Engineer: The target is a DNA-directed RNA polymerase sigma-70 factor from Bacillota.

Target sequence: MNIKEEFCENIRLYEKSMYHLAYSIVRNDADASEIISESIYRAYKNYGSLKNKKAFKTWILRIVHNTAVEMIRKNAKFITMDEIKEDIGGSIKHDITTKITVREAVESLKQPYRTVTVLFYYENLSLSQIAHITNTNIIAVKKQLSRARKKLLEILKEDFMYEKI

Starting minibinder: MTKEELLQEIKDAIVQVPQMQDRKAIVSKLYVIGLYVTNFEGDDEVQDSFDELMGVFIKKYEALA

Modelled complex:
Amino acid sequence: MNIKEEFCENIRLYEKSMYHLAYSIVRNDADASEIISESIYRAYKNYGSLKNKKAFKTWILRIVHNTAVEMIRKNAKFITMDEIKEDIGGSIKHDITTKITVREAVESLKQPYRTVTVLFYYENLSLSQIAHITNTNIIAVKKQLSRARKKLLEILKEDFMYEKI
Amino acid sequence: MTKEELLQEIKDAIVQVPQMQDRKAIVSKLYVIGLYVTNFEGDDEVQDSFDELMGVFIKKYEALA
Repeated sequence: MNIKEEFCENIRLYEKSMYHLAYSIVRNDADASEIISESIYRAYKNYGSLKNKKAFKTWILRIVHNTAVEMIRKNAKFITMDEIKEDIGGSIKHDITTKITVREAVESLKQPYRTVTVLFYYENLSLSQIAHITNTNIIAVKKQLSRARKKLLEILKEDFMYEKI
Repeated sequence: MTKEELLQEIKDAIVQVPQMQDRKAIVSKLYVIGLYVTNFEGDDEVQDSFDELMGVFIKKYEALA
């Protein structure tokens, strides 16, 4: 298998993880797809410098994270109609017939809590891997997860209390 | 509640939650344990144990209809 084919197979293996991370940051499919395309391009250019091929997941997700943050910074005033809509429609549970899912509750979290929760609980990454991907440190990630857990349980608990009232 | 009692509650919940069938009961259990966990924010053993319980909770909550 040549180096291009090897790279493409690794991308296929982790493309869903890449999407989960990108979407956790930008909250819309079009921007997430653009981030994935740009990330694959940047990753291929630098694939020869990856010393430990077993670290491909963490390596590619760091590129996705950095690409997403860059996009947000470049487009700050026009980013995230979905974040605006989330604040209007998604944070208060008014659906008496449907209980909120954990996925929906996670999606309602503010950053950095949404991204660290996705990486830890859905992507099963270690604290050190998350710190590396997000350009932070283990102490910061632990604090973010502790606060994210509290916020997540508050959202889910309030959903049941709202239904009872 | 002492640290040792809280760690035992977390350990017991990790076993019990996968066997529970009521989303509301599971959320209430996690919420109450979470209140006690806030008294140990600087304690890595308590925090790491509760992170494990949260993972079990997420999986079970999503599996229930």

Analyst: The structures and binding effects here, however plausible, are computed rather than measured.

Engineer: What does Asp48→Glu/Asp51→Asn do for the binder?

Analyst: Predicted affinity increases greatly, and this variant becomes the reference. Position 51 trades its salt bridge with target Arg149 for a hydrogen bond, keeping its contacts with target Phe120 and Tyr121. Position 48 has no lasting contact before or after. These changes don't explain so large a gain, and neither swap can be credited alone.

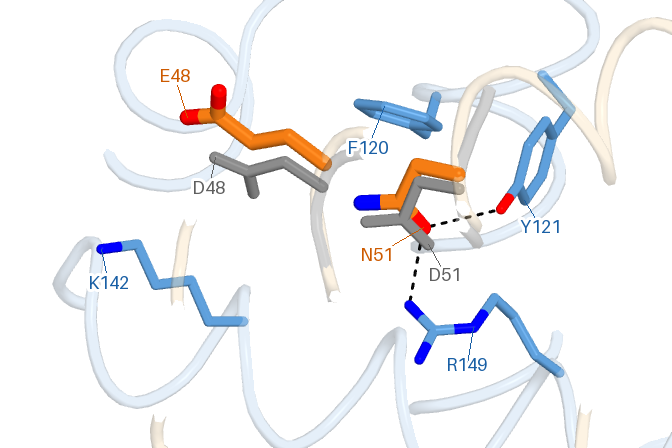
Binder Asp48→Glu/Asp51→Asn, old side chains gray and new ones orange, with target Phe120, Tyr121, Lys142 and Arg149 in blue. Here and below, any dashes link polar atoms that lie close in one sampled model; the description keeps to bonds found in a majority of the models.

Engineer: What about Asp44→Met?

Analyst: Predicted affinity is lower, so Asp44 stays. Methionine rests against target Lys142, where aspartate forms a salt bridge. Nonpolar contact seems a poor substitute for that charge pair.

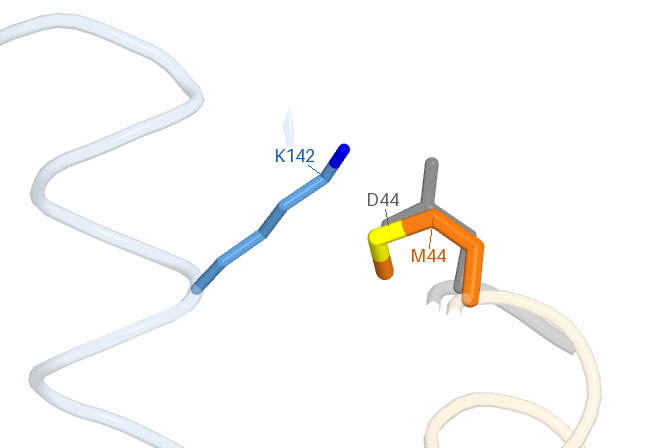
Binder Asp44→Met with target Lys142.

Engineer: And Val27→Leu?

Analyst: Predicted affinity hardly moves, and the reference keeps valine. Both residues lie against target Leu156, Lys157 and Phe160. The larger leucine finds no new partner, while binder Tyr31 loses touch with target Leu153.

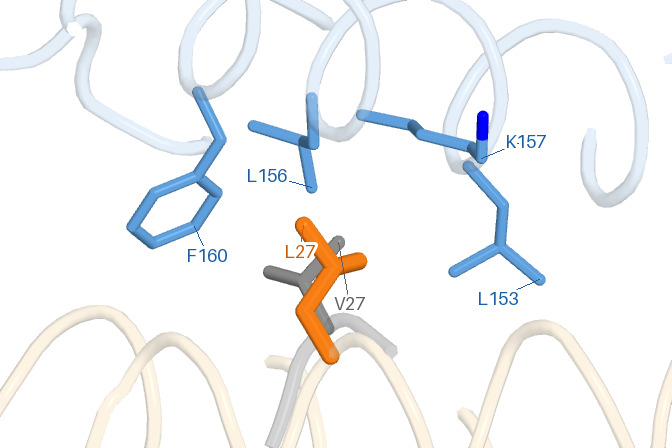
Binder Val27→Leu with target Leu153, Leu156, Lys157 and Phe160.

Engineer: How does Met54→Glu fare?

Analyst: The modelled interface deteriorates sharply, so Met54 remains. Methionine nestles against target Tyr121, Arg149 and Leu153. The variant cannot be placed reliably, leaving its contacts unknown, but burying a carboxylate in this largely nonpolar spot is probably costly, even beside an arginine.

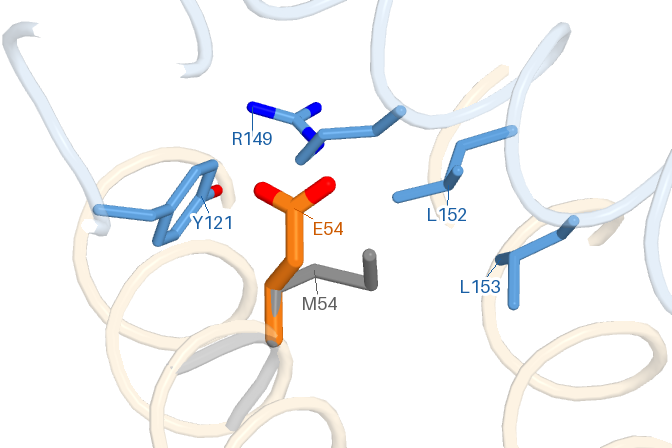
Binder Met54→Glu laid onto the reference's pose, with target Tyr121, Arg149, Leu152 and Leu153.

Engineer: What happens with Leu30→Tyr/Asn51→Trp?

Analyst: Predicted affinity is far lower, and neither swap is kept. In the reference, Leu30 touches target Leu153, and Asn51 hydrogen-bonds to target Tyr121 and Arg149. No trustworthy arrangement emerges for the variant. The bulky rings may crowd the interface, though either or both could be responsible.

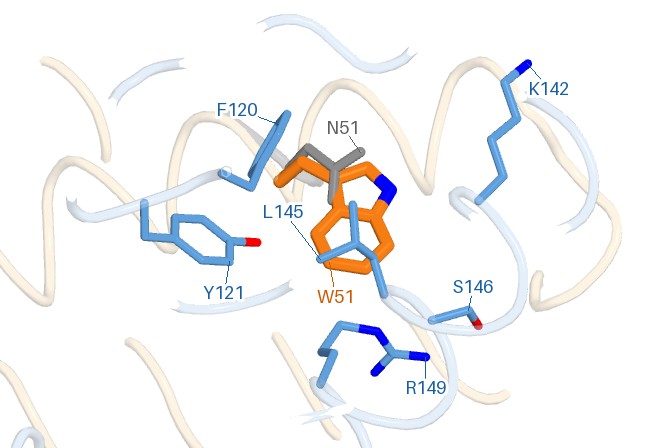
Binder Asn51→Trp with target Phe120, Tyr121, Leu145 and Arg149.

Engineer: What about Lys24→Met?

Analyst: Predicted affinity decreases, so Lys24 stays. Methionine preserves the contact with target Phe160 and also reaches target Lys164, so the contacts offer no clear reason for the loss.

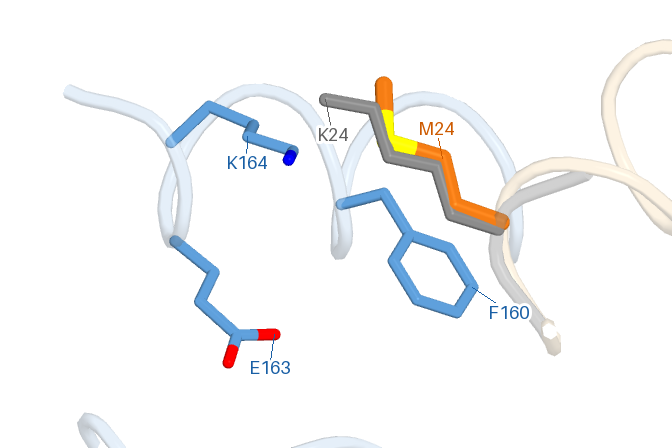
Binder Lys24→Met with target Phe160, Glu163 and Lys164.

Engineer: And Ile58→Met?

Analyst: Predicted affinity is about the same, leaving Ile58 in place. Isoleucine meets target Val102 and Tyr121, and the longer, flexible methionine adds target Tyr122 and Leu152. This patch apparently accepts either hydrophobic shape without rewarding the extra reach.

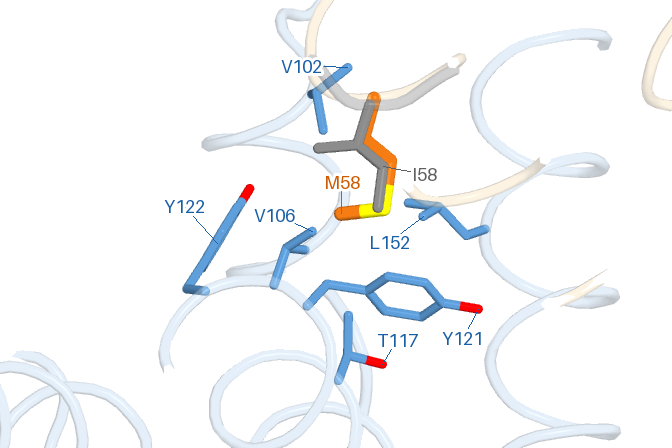
Binder Ile58→Met with target Val102, Tyr121, Tyr122 and Leu152.

Engineer: What does Thr38→Glu do?

Analyst: The modelled interface improves, and Glu38 joins the reference. Threonine has no regular partner, whereas glutamate lies along target Lys150 and forms a salt bridge with it. Its length and negative charge probably account for the gain, which comes even though binder Asn51 loses its packing against target Arg149.

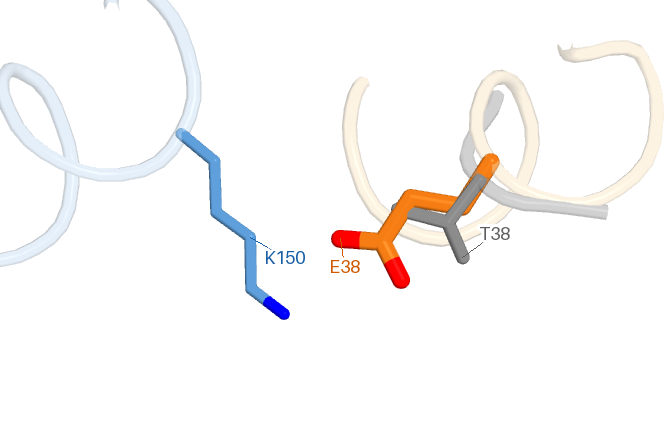
Binder Thr38→Glu with target Lys150.

Engineer: How about Gln47→Glu?

Analyst: Predicted affinity is lower, so Gln47 is retained. Its hydrogen bond to target Arg149 becomes a salt bridge, which alone would not suggest a loss. One possibility is that another acid is unfavorable near the binder's own Asp44 and Glu48.

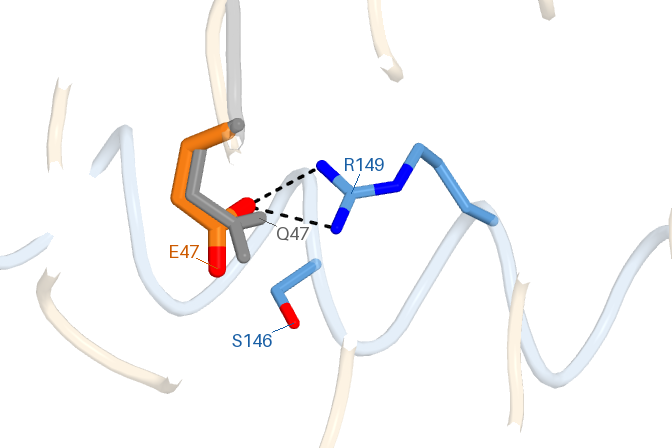
Binder Gln47→Glu with target Ser146 and Arg149.

Engineer: What comes of Phe57→Leu?

Analyst: There is little change in predicted affinity, and Phe57 stays. The ring sits against target Leu153 and Leu156, which leucine only grazes. Meanwhile binder Phe50 gains contact with target Leu153, and binder Asn51 gains a backbone hydrogen bond with target Tyr121, perhaps compensating.

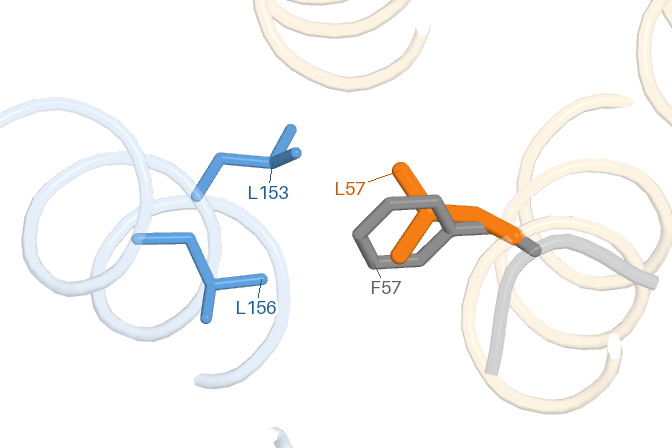
Binder Phe57→Leu with target Leu153 and Leu156.

Engineer: And Leu35→Lys/Asn51→Asp?

Analyst: Predicted affinity stays roughly level, so the reference is unchanged. Asp51 restores the salt bridge to target Arg149, while position 35, previously without a stable contact, brings a positive charge near target Lys150. Binder Tyr61 also picks up target Thr101 and the backbone of Ile100. Attraction and repulsion may cancel, or both may matter little. Either way, this cautions against attributing the first variant's gain to Asn51 alone.

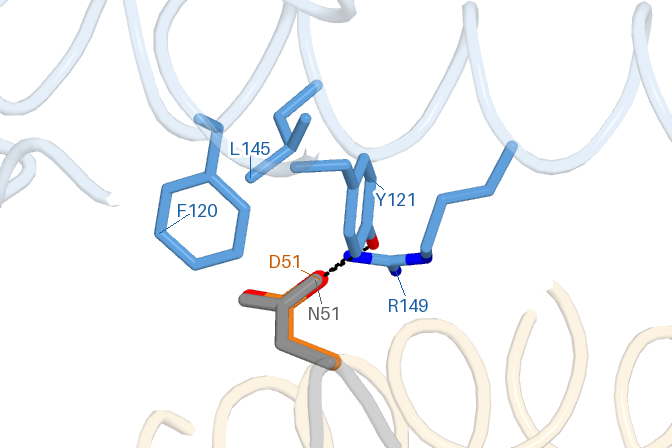
Binder Asn51→Asp with target Phe120, Tyr121, Leu145 and Arg149.

Engineer: What happens with Tyr31→Ile/Val37→Ser?

Analyst: The modelled interface deteriorates, and both swaps are dropped. Tyrosine spans target Leu153, Glu154 and Lys157, but isoleucine reaches only Lys157. Position 37 loses a faint contact with target Arg149, and binder Glu38 no longer lies along target Lys150. Losing the broad ring is a plausible cause, though it is not isolated here.

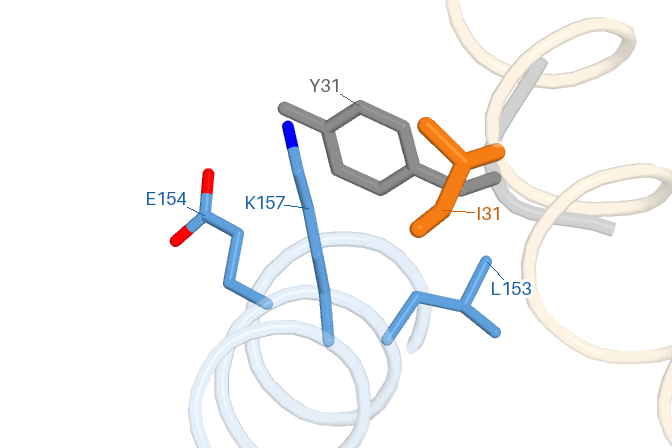
Binder Tyr31→Ile with target Leu153, Glu154 and Lys157.

Engineer: How does Arg23→Met/Lys24→Trp fare?

Analyst: Predicted affinity decreases, so the reference stands. Both positions still touch target Phe160, and tryptophan adds target Lys157, Met161 and Lys164. Elsewhere, binder Phe57 trades target Leu153 for Val102, binder Tyr61 loses target Leu156, and binder Glu62 pairs with target Arg103. Disturbed packing on those leucines may outweigh the added contacts.

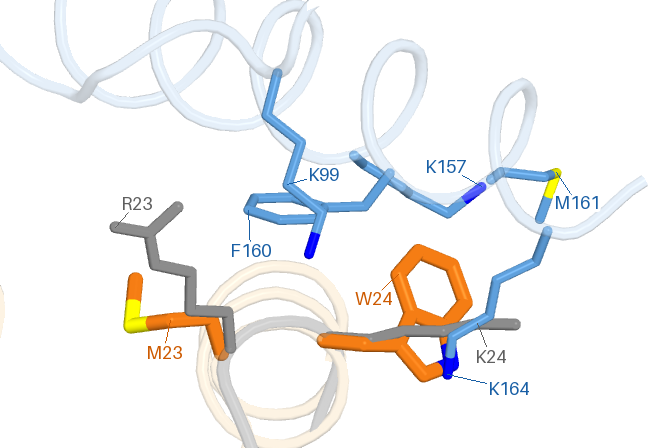
Binder Arg23→Met/Lys24→Trp with target Lys157, Phe160, Met161 and Lys164.

Engineer: What about Tyr61→Met?

Analyst: Predicted affinity is higher, and Met61 is carried forward. Tyrosine contacts target Val102 and Leu156, while methionine keeps only Val102, and neighboring binder Glu62 now settles against target Tyr122. A slimmer, flexible side chain may let this end of the third helix seat more comfortably.

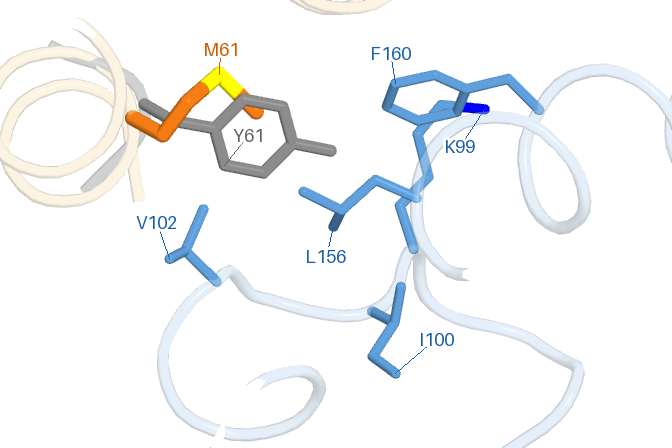
Binder Tyr61→Met with target Ile100, Val102, Leu156 and Phe160.

Engineer: And Glu62→Arg?

Analyst: Predicted affinity decreases steeply, so Glu62 remains. Arginine still leans on target Tyr122 but lacks glutamate's hydrogen bond to it. The reversed charge may also be repelled by target Arg103, which pairs with Glu62 in an earlier variant.

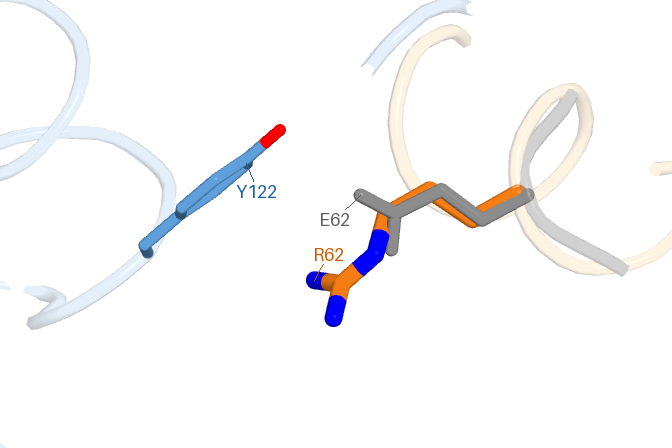
Binder Glu62→Arg with target Tyr122.

Engineer: What does Pro18→Lys/Leu30→Val do?

Analyst: The pair leaves predicted affinity essentially unchanged and is not adopted. Position 18, in the first helix, makes no consistent target contact with either residue. Valine touches target Leu153 as leucine does, suggesting that a smaller aliphatic group suffices there.

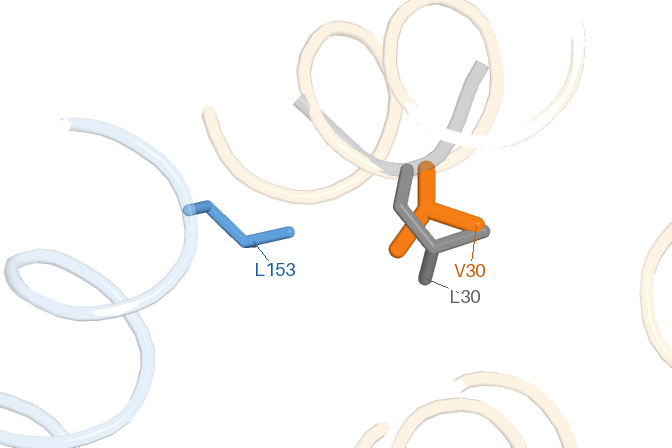
Binder Leu30→Val with target Leu153.

Engineer: How about Arg23→Gln/Val32→Asp?

Analyst: Predicted affinity increases, making this the reference. Arg23 hydrogen-bonds to the backbone of target Ile100 in the outgoing reference, whereas Gln23 rests on target Phe160. Binder Lys24 gains contact with target Met161, and binder Met61 with target Phe160. Closer packing around that ring may help, but Asp32 could contribute too, although neither it nor valine holds a target contact.

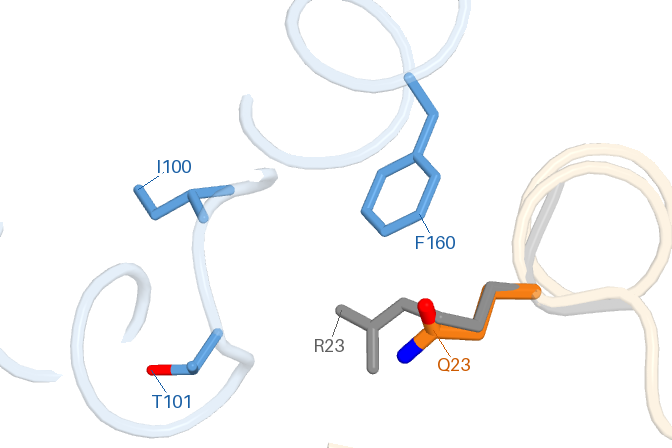
Binder Arg23→Gln with target Ile100, Thr101 and Phe160.

Engineer: Which design ranks highest overall?

Analyst: That last variant, whose predicted affinity is far higher than the starting design's and whose interface is modelled with confidence. It carries Arg23→Gln/Val32→Asp/Thr38→Glu/Asp48→Glu/Asp51→Asn/Tyr61→Met.

Its sequence: MTKEELLQEIKDAIVQVPQMQDQKAIVSKLYDIGLYVENFEGDDEVQESFNELMGVFIKKMEALA

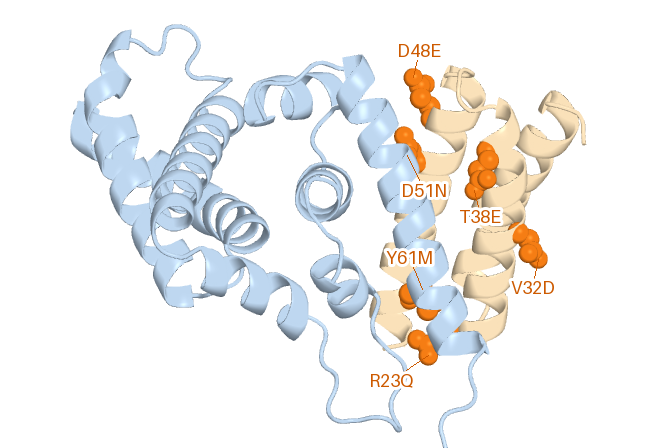
The whole final complex, target pale blue and binder pale orange, with side chains that differ from the start as orange spheres.

Engineer: What does this target want from a binder?

Analyst: The predictions favor a hydrophobic face on the binder's second and third helices. Val27, Leu30, Tyr31, Phe50, Met54 and Phe57 cover the target helix around Leu153 and Leu156, while binder Ile58 and Met61 meet target Val102. Methionine is preferred to glutamate at 54 and to tyrosine at 61, and the ring at 31 seems worth keeping. Positions 27, 30, 57 and 58 tolerate modest hydrophobic substitutions.

Around that face, they favor acids opposite the target's basic residues: binder Glu38, Asp44 and Glu62 pair with target Lys150, Lys142 and Arg103, respectively. Facing target Arg149, neutral glutamine is preferred at 47, and a small polar residue appears to suit 51. Binder Gln23 and Lys24 lie against target Phe160.

The predictions argue against acids at 47 or 54, a positive charge at 62, removing the acid at 44, hydrophobic replacements at 24, and large rings at 30 and 51 together. Extra contacts alone do not reliably raise predicted affinity.